# Substitutions in a minibinder against a DUF7793 protein

The target is a DUF7793 domain-containing protein from Parvicella tangerina.

Target sequence: MGSEAVIKTVIWEDIIKIHVYPDHIFVLSSANAELVEDHTFEFEELKRLHAFMMELSEGHPLRLVTDTRDVYVKVSTTALKQIAKDDDMNATKIAEALVTTSLPNRLWINFYLNIARPKVPAKAFSNLEKAFEWLRSKNGIKDLSTSRTGTHM

Starting binder: MEEELSEEERRHIRREARALKFHLRQLKELVKTDPSGLEEKREMLELFRESLEELRRKSGGDNEELEEIVEEFREVEERLEEKERRQAQ

A model of the two together, with the target as the first chain:
């Protein structure tokens, strides 16, 4: 379950590692903890990162994981509010999971989930395997006894 | 207390303290400039308190950087309390 093969690994701007898995699951993690911890993430660069992931996905919406277990991330609350409300990004995310085992990361994740309030399904986990299980449930194991949504896209 | 902190543990404490300092400044700015969401800010402040208390326990309680963070946290707490009192009137 939790050790599926990575389809592709890409380093984005020396700072973020992107692992692509089946079912359009994209896992973001630190490529270099010192560089990440010296960096404050802002909206415009996170939007560029998202656009890059959409190119890798060839336009398919993403199941996004932000894995912060080995790094302390600095992201502004302004950027988090902007990400939560950006229509283009929200339209291209099926769901997002945030994985943390640290208290400082829980602070900004809690702000994101409970105050900024993204429009897509979003949830925090302490375990990557559970995040994958949750993400796969969001669109989708088809239940033959019911139509899932009534909508496509 | 039995634990002598290894250099690795001290380094992790400093990294974590630096991160907490950053997020405290974010919370301070929210309390100062954003008029909405006092209940949510209270929840965030309480999570920060929990985080700070845990880190102080890990450090053994004698860390100058953490004490600066504690002092700044009290200032943010006082500001939020003042705004909560005004809303309750």
């Amino acid at each position: 379950m939790g050790s599926e093969a990575v389809i592709k690994t890409v380093i984005w701007e020396d700072i973020i590692k992107i692992h692509v898995y089946p079912d359009h699951i994209f896992v973001l993690s630190s490529a270099n903890a010192e560089l990440v911890e010296d960096h404050t993430f802002e909206f415009e660069e996170l939007k560029r990162l998202h656009a890059f992931m959409m190119e890798l996905s060839e336009g398919h919406p993403l199941r996004l994981v932000t894995d912060t277990r080995d790094v302390y991330v600095k992201v502004s609350t302004t950027a988090l509010k902007q990400i939560a409300k950006d229509d283009d990004m929200n339209a291209t995310k099926i769901a997002e999971a945030l994985v943390t085992t640290s208290l400082p990361n829980r602070l900004w994740i809690n702000f994101y989930l409970n105050i900024a309030r993204p429009k897509v399904p979003a949830k925090a986990f302490s375990n990557l395997e559970k995040a994958f299980e949750w993400l796969r449930s969001k669109n989708g194991i088809k239940d033959l006894s019911t139509s899932r949504t009534g909508t496509h896209m | 207390m039995e634990e002598e902190l290894s250099e690795e543990e001290r380094r992790h404490i400093r990294r974590e303290a630096r991160a907490l300092k950053f997020h405290l400044r974010q919370l301070k700015e929210l309390v100062k400039t954003d008029p909405s969401g006092l209940e949510e800010k209270r929840e965030m402040l309480e999570l920060f308190r929990e985080s700070l208390e845990e880190l102080r326990r890990k450090s053994g309680g004698d860390n100058e950087e953490l004490e600066e963070i504690v002092e700044e946290f009290r200032e943010v707490e006082e500001r939020l309390e003042e705004k909560e009192r005004r809303q309750a009137q």

All structures and outcomes here are computed predictions, with no binding measurements behind them.

## Variant 1

Q: In the binder's first helix, Arg11 forms a salt bridge with target Glu34, and Phe22 rests against target Thr40, Lys74 and Val75. In its second, Met44 touches target Phe111 and Ile115. What happens with lysine in place of Arg11, aspartate in place of Phe22 and glycine in place of Met44?

A: Predicted affinity decreases sharply. Lys11 finds no steady partner, Gly44 only grazes target Ile115, and Asp22 pairs with target Lys74 but loses the other two neighbours. The new salt bridge probably cannot repay the lost contacts, though no substitution can be singled out.

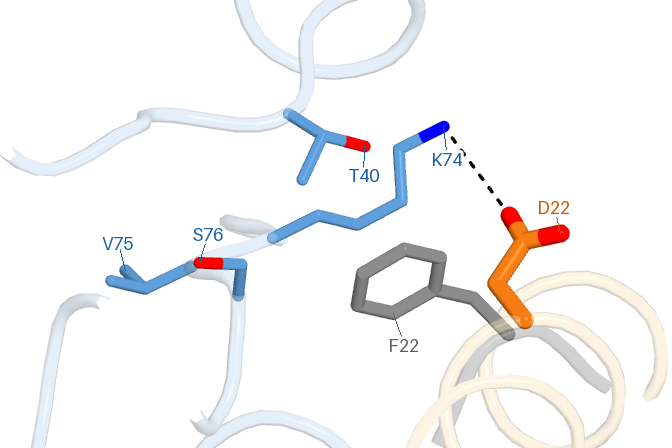
Aspartate (orange) in place of binder Phe22 (gray), with target Thr40, Lys74, Val75 and Ser76 (blue). Dashes in these pictures mark polar contacts in a single prediction; the text follows the consensus of the predictions, so the two can differ.

## Variant 2

Q: Binder Leu20 touches target Pro104, loop residue Asp34 pairs with target Lys81, and Glu50 brushes target Leu103 and Arg106. What follows from glutamine in place of Leu20, histidine in place of Asp34 and aspartate in place of Glu50?

A: There is a large decrease in predicted affinity. Gln20 and His34 make no lasting contact, and Asp50 only brushes target Leu103. Losing a nonpolar contact and a salt bridge together may explain it.

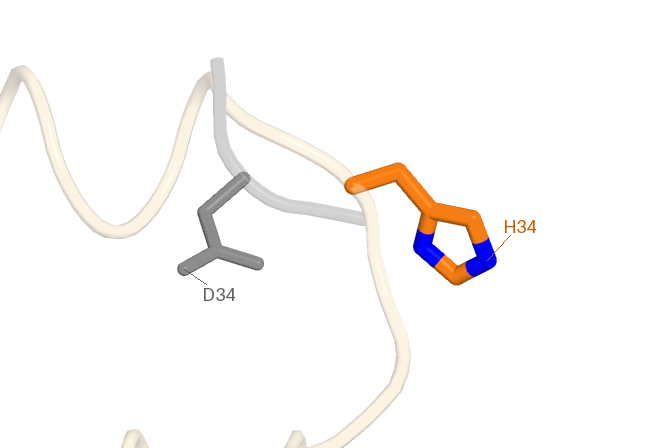
Histidine in place of binder Asp34, with the old binder laid onto the new pose and no target residue near enough to draw.

## Variant 3

Q: Arg18, in the binder's first helix, has no steady contact with the target. Does lysine in place of Arg18 matter?

A: Predicted affinity is about the same, so arginine stays. Lys18 forms a salt bridge with target Asp38 but also approaches the positive target Lys74, and attraction and repulsion may cancel.

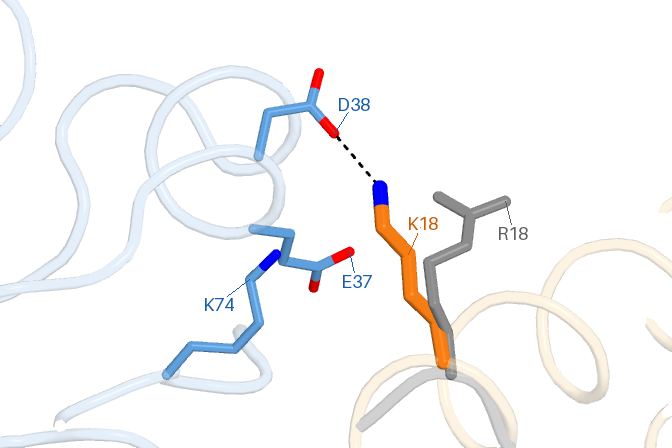
Lysine in place of binder Arg18, with target Glu37, Asp38 and Lys74.

## Variant 4

Q: Binder Phe22 lies against target Thr40, Lys74 and Val75. How does methionine in place of Phe22 fare?

A: Predicted affinity decreases greatly, and the model cannot place the binder reliably. Methionine is nonpolar too, but a flexible chain may be a poor replacement for a broad, rigid ring.

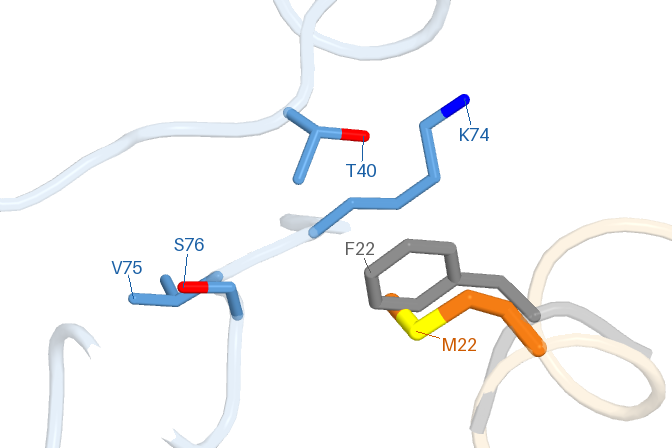
Methionine in place of binder Phe22, with target Thr40, Lys74, Val75 and Ser76.

## Variant 5

Q: At the same site, where the ring meets three target residues, what does glutamine in place of Phe22 do?

A: It brings a steep decrease in predicted affinity. Gln22 touches only target Lys74, and binder His23 and Gln26 lose their hydrogen bonds to the target. The ring may help seat this whole stretch of helix.

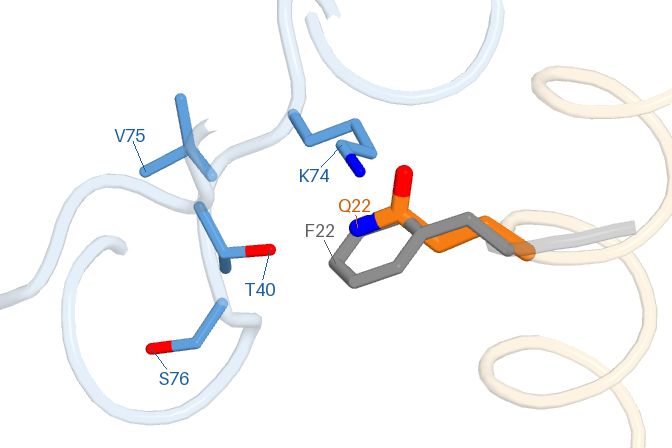
Glutamine in place of binder Phe22, with target Thr40, Lys74, Val75 and Ser76.

## Variant 6

Q: Binder His23 hydrogen-bonds to the backbone of target Val73 and touches target Trp108. What is the effect of glutamine in place of His23?

A: Predicted affinity increases, and this variant becomes the parent sequence. Gln23 gives up the hydrogen bond and lies against target Leu107 and Trp108. Its flexible chain may fit better, but His23 also reaches Leu107 in several poorer variants, so that contact alone does not explain the gain.

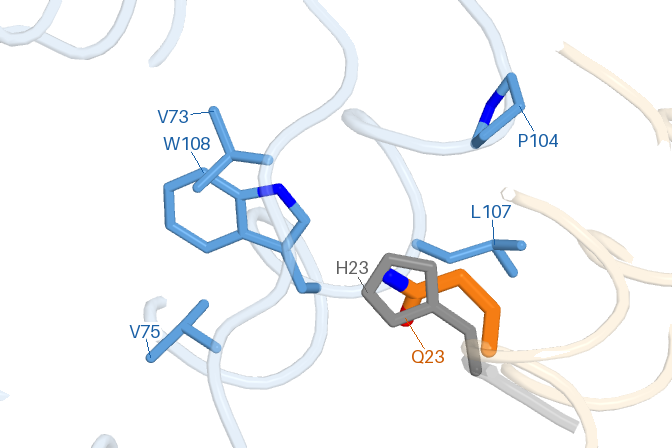
Glutamine in place of binder His23, with target Val73, Pro104, Leu107 and Trp108.

## Variant 7

Q: Binder Arg15 pairs with target Glu37 and leans on target Tyr72, Phe22 covers its three target neighbours, and Phe48 touches target Leu107. What comes of valine in place of Arg15, methionine in place of Phe22 and asparagine in place of Phe48?

A: Predicted affinity decreases sharply, with no trustworthy binding position. Met22 alone does similar damage in variant 4, so this says little about the other two substitutions.

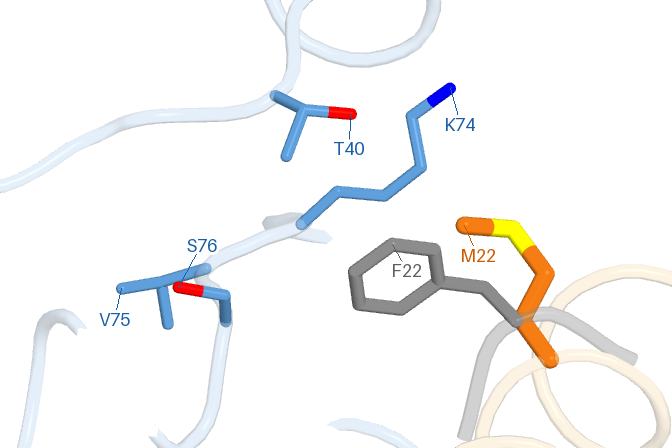
Methionine in place of binder Phe22, with the variant laid onto the earlier design's pose beside target Thr40, Lys74, Val75 and Ser76.

## Variant 8

Q: In the parent sequence, His12 of the first helix hydrogen-bonds to target Tyr72. What happens with valine in place of His12?

A: Predicted affinity hardly moves, and histidine stays. Val12 has no steady target contact, which suggests the hydrogen bond adds little, perhaps because water can satisfy the same groups.

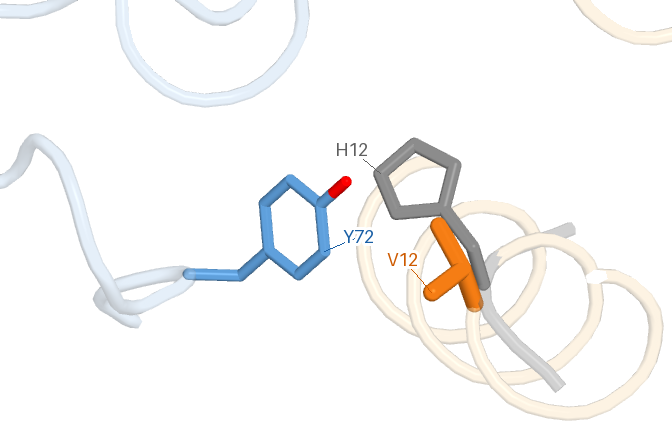
Valine in place of binder His12, with target Tyr72.

## Variant 9

Q: Binder Arg15 contacts target Glu37 and Tyr72, Asp34 pairs with target Lys81, and Leu47 touches target Arg106, Leu107 and Asn110. What follows from histidine in place of Arg15, tyrosine in place of Asp34 and histidine in place of Leu47?

A: A large decrease in predicted affinity results, and the binder's placement becomes uncertain. Removing the charges behind two salt bridges and making a packing residue more polar could each contribute.

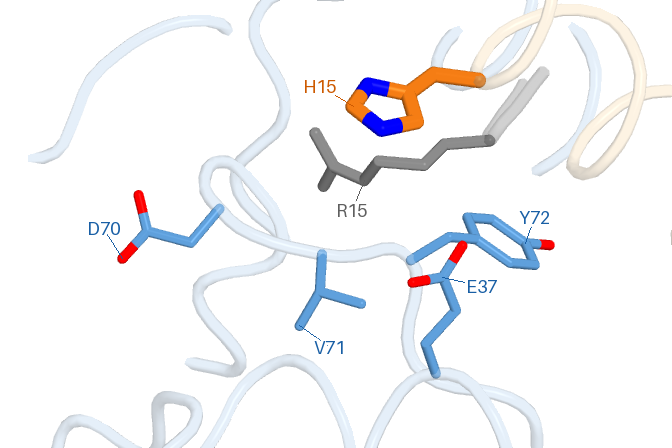
Histidine in place of binder Arg15, with target Glu37, Asp70, Val71 and Tyr72.

## Variant 10

Q: Binder Phe22 still spans target Thr40, Lys74 and Val75. How does serine in place of Phe22 compare?

A: Predicted affinity decreases steeply. Ser22 keeps only the contact with target Lys74, and is probably too small and polar to cover the patch.

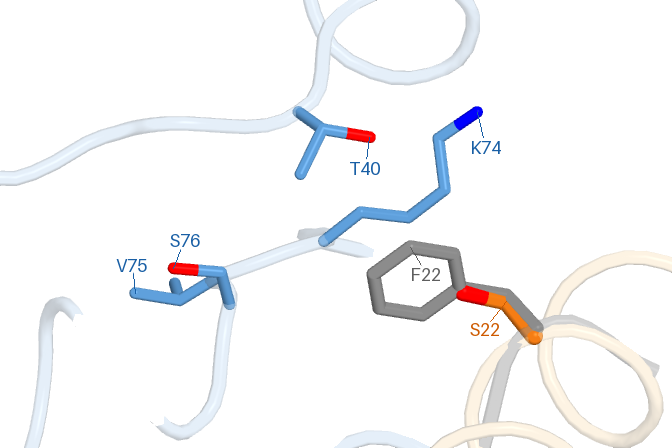
Serine in place of binder Phe22, with target Thr40, Lys74, Val75 and Ser76.

## Variant 11

Q: Binder Gln26 touches target Thr77 and hydrogen-bonds to its backbone, while Pro35 in the loop and Val66's position in the third helix have no steady target contact. What happens with arginine in place of Gln26, glutamate in place of Pro35 and valine in place of Leu66?

A: Predicted affinity increases, and all three substitutions enter the parent sequence. Arg26 hydrogen-bonds to target Thr77 and the backbone of target Val75, and lies against target Phe111. Glu35 pairs with target Lys81, while Val66 stays out of contact. Binder Leu30 shifts from target Phe111 to Ile115. Arginine's reach and the new salt bridge are both plausible causes, but neither is tested alone.

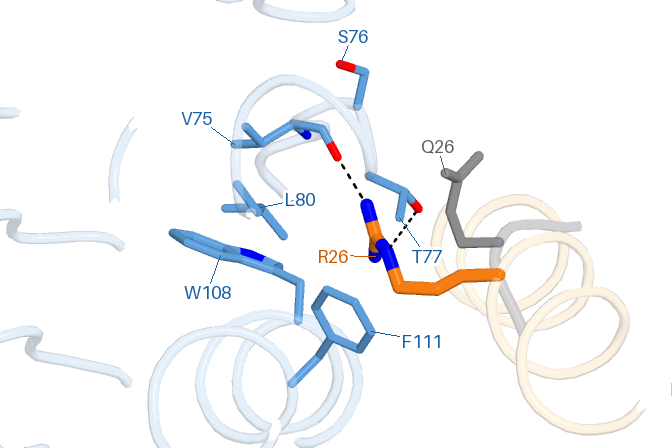
Arginine in place of binder Gln26, with target Val75, Thr77, Trp108 and Phe111.

## Variant 12

Q: In this parent sequence, Phe22 again meets target Thr40, Lys74 and Val75. What does leucine in place of Phe22 do?

A: Predicted affinity decreases greatly. Leu22 reaches only target Lys74, and binder Gln23 loses its contact with target Trp108. Together with the methionine result, this suggests the site needs the ring's size and shape as well as its nonpolar character.

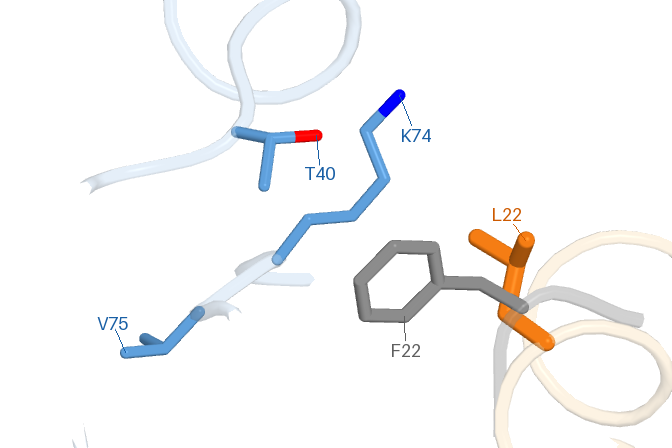
Leucine in place of binder Phe22, with target Thr40, Lys74 and Val75.

## Variant 13

Q: Binder Arg15 contacts target Glu37 and Tyr72, Arg26 contacts target Val75, Thr77 and Phe111, and Glu50 touches target Leu103 and pairs with target Arg106. What comes of methionine in place of Arg15, tyrosine in place of Arg26 and arginine in place of Glu50?

A: The decrease in predicted affinity is large. Tyr26 keeps the hydrogen bond to the target Val75 backbone and packs widely, adding target Leu80 and Trp108. However, Met15 retains only target Tyr72, Arg50 just skims target Leu103, and binder Glu35 parts from target Lys81. The lost salt bridges may outweigh the added packing, though tyrosine's own effect is unknown.

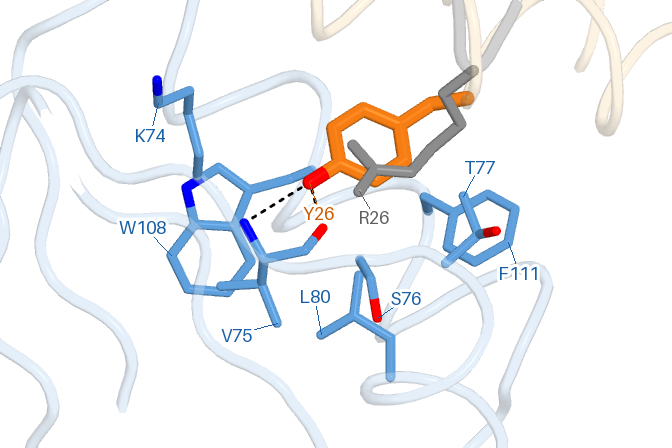
Tyrosine in place of binder Arg26, with target Val75, Thr77, Leu80, Trp108 and Phe111.

## Variant 14

Q: Glu50, in the binder's second helix, touches target Leu103 and pairs with target Arg106. Does glutamine in place of Glu50 matter?

A: Predicted affinity is essentially unchanged, so glutamate remains. Gln50 keeps the packing without the salt bridge. That charge pair seems dispensable, so its loss is unlikely to explain variant 13 by itself.

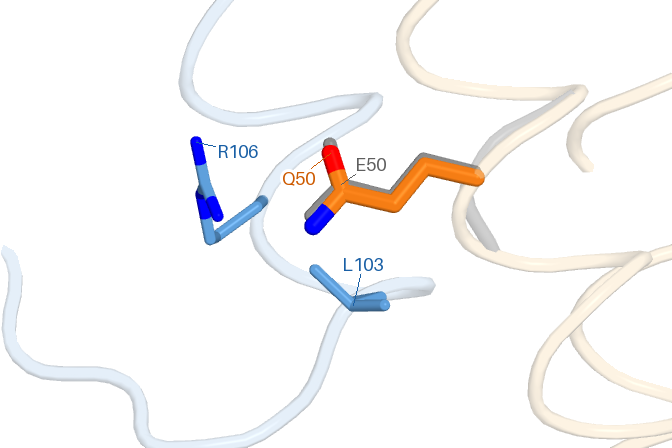
Glutamine in place of binder Glu50, with target Leu103 and Arg106.

## Variant 15

Q: Binder Ala19 touches target Tyr72 and Pro104, Arg26 contacts target Val75, Thr77 and Phe111, and Leu47 meets target Arg106, Leu107 and Asn110. What follows from leucine in place of Ala19, isoleucine in place of Arg26 and isoleucine in place of Leu47?

A: Predicted affinity decreases. Ile47 keeps the same partners and Leu19 adds target Lys74, but Ile26 only touches target Thr77 and makes no hydrogen bonds. Binder Arg15 also loses target Tyr72, and binder Leu20 loses target Pro104. The missing hydrogen bonds, or crowding by Leu19, could be responsible.

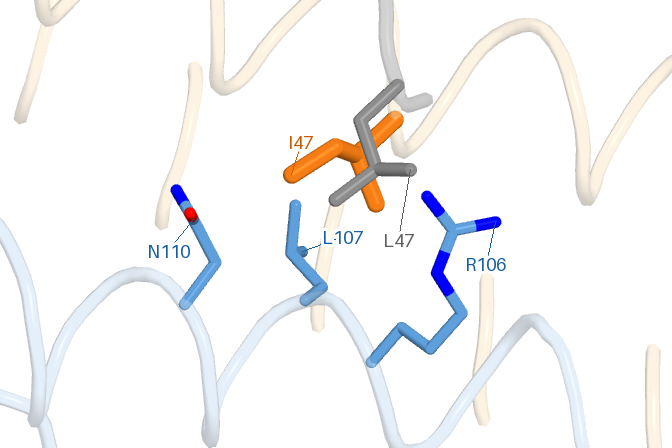
Isoleucine in place of binder Leu47, with target Arg106, Leu107 and Asn110.

## Variant 16

Q: Binder Glu16 and Ala19 both touch target Tyr72 and Pro104, with Glu16 also hydrogen-bonding to the tyrosine, and binder Glu35 pairs with target Lys81. What happens with glutamine in place of Glu16, aspartate in place of Ala19 and glutamine in place of Glu35?

A: Predicted affinity decreases sharply, and no dependable arrangement of the complex emerges. Burying the charge of Asp19 against a largely nonpolar patch is one possible cause, and neutralising Glu35 is another.

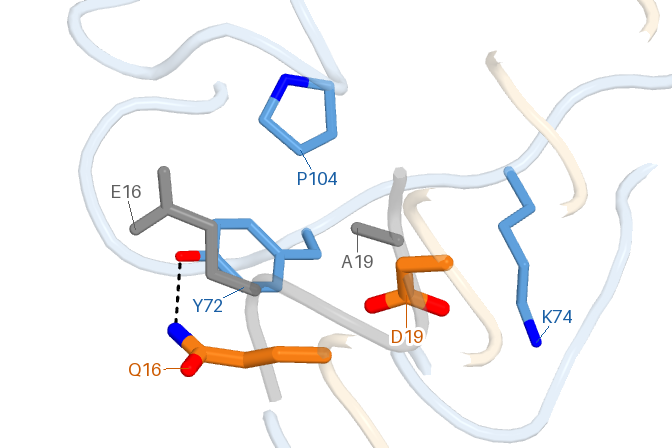
Aspartate in place of binder Ala19 and glutamine in place of binder Glu16, with target Tyr72, Lys74 and Pro104.

## Variant 17

Q: Binder Glu16 hydrogen-bonds to target Tyr72 and lies against both it and target Pro104. How does tyrosine in place of Glu16 fare?

A: Predicted affinity increases, making this the parent sequence. Tyr16 touches the same two target residues without the hydrogen bond, while binder Met44 loses contact with target Ile115. Aromatic rings pack well against tyrosine and proline, so this patch probably suits a ring better than a charge.

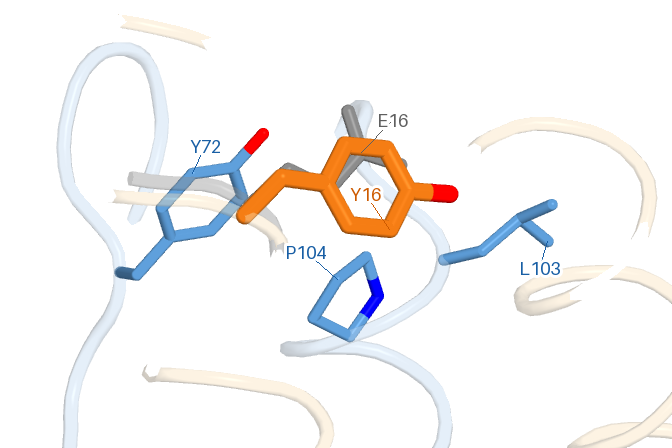
Tyrosine in place of binder Glu16, with target Tyr72, Leu103 and Pro104.

## The resulting design

Variant 17 is the best overall: MEEELSEEERRHIRRYARALKFQLRRLKELVKTDESGLEEKREMLELFRESLEELRRKSGGDNEEVEEIVEEFREVEERLEEKERRQAQ

It carries Tyr16, Gln23, Arg26, Glu35 and Val66. Its interface is modelled with confidence, and its predicted affinity is far above that of the starting binder.

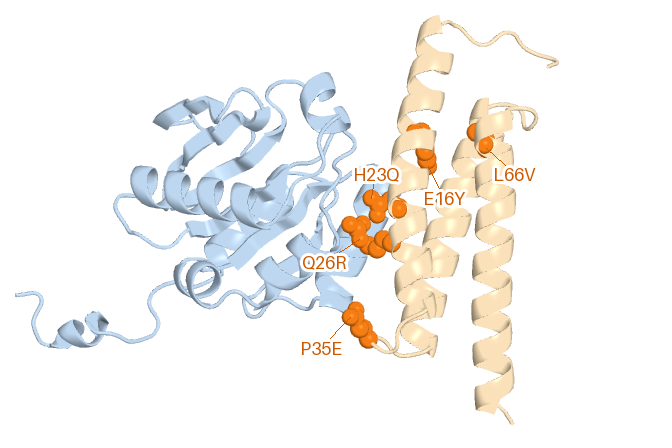
The whole final complex, with the target pale blue, the binder pale orange and the side chains that differ from the start as orange spheres.

## What this target wants

The predictions most clearly favor phenylalanine at binder position 22, against target Thr40, Lys74 and Val75. They also favor tyrosine at 16, against target Tyr72 and Pro104, and glutamine at 23, beside target Leu107.

With support only from combined substitutions, they favor arginine at binder position 26 for hydrogen bonds to target Val75 and Thr77, arginine at 15 opposite target Glu37, and an acidic loop residue near target Lys81. The best design also keeps nonpolar binder Ala19 and Leu20 against target Pro104, and binder Met44, Leu47 and Phe48 around target Leu107. Binder positions 12, 18 and 50 each tolerate the one substitution tested alone there.

The predictions argue against smaller, polar or non-aromatic replacements for binder Phe22 and, less firmly, against placing charge at binder position 19 or giving up several anchoring contacts at once.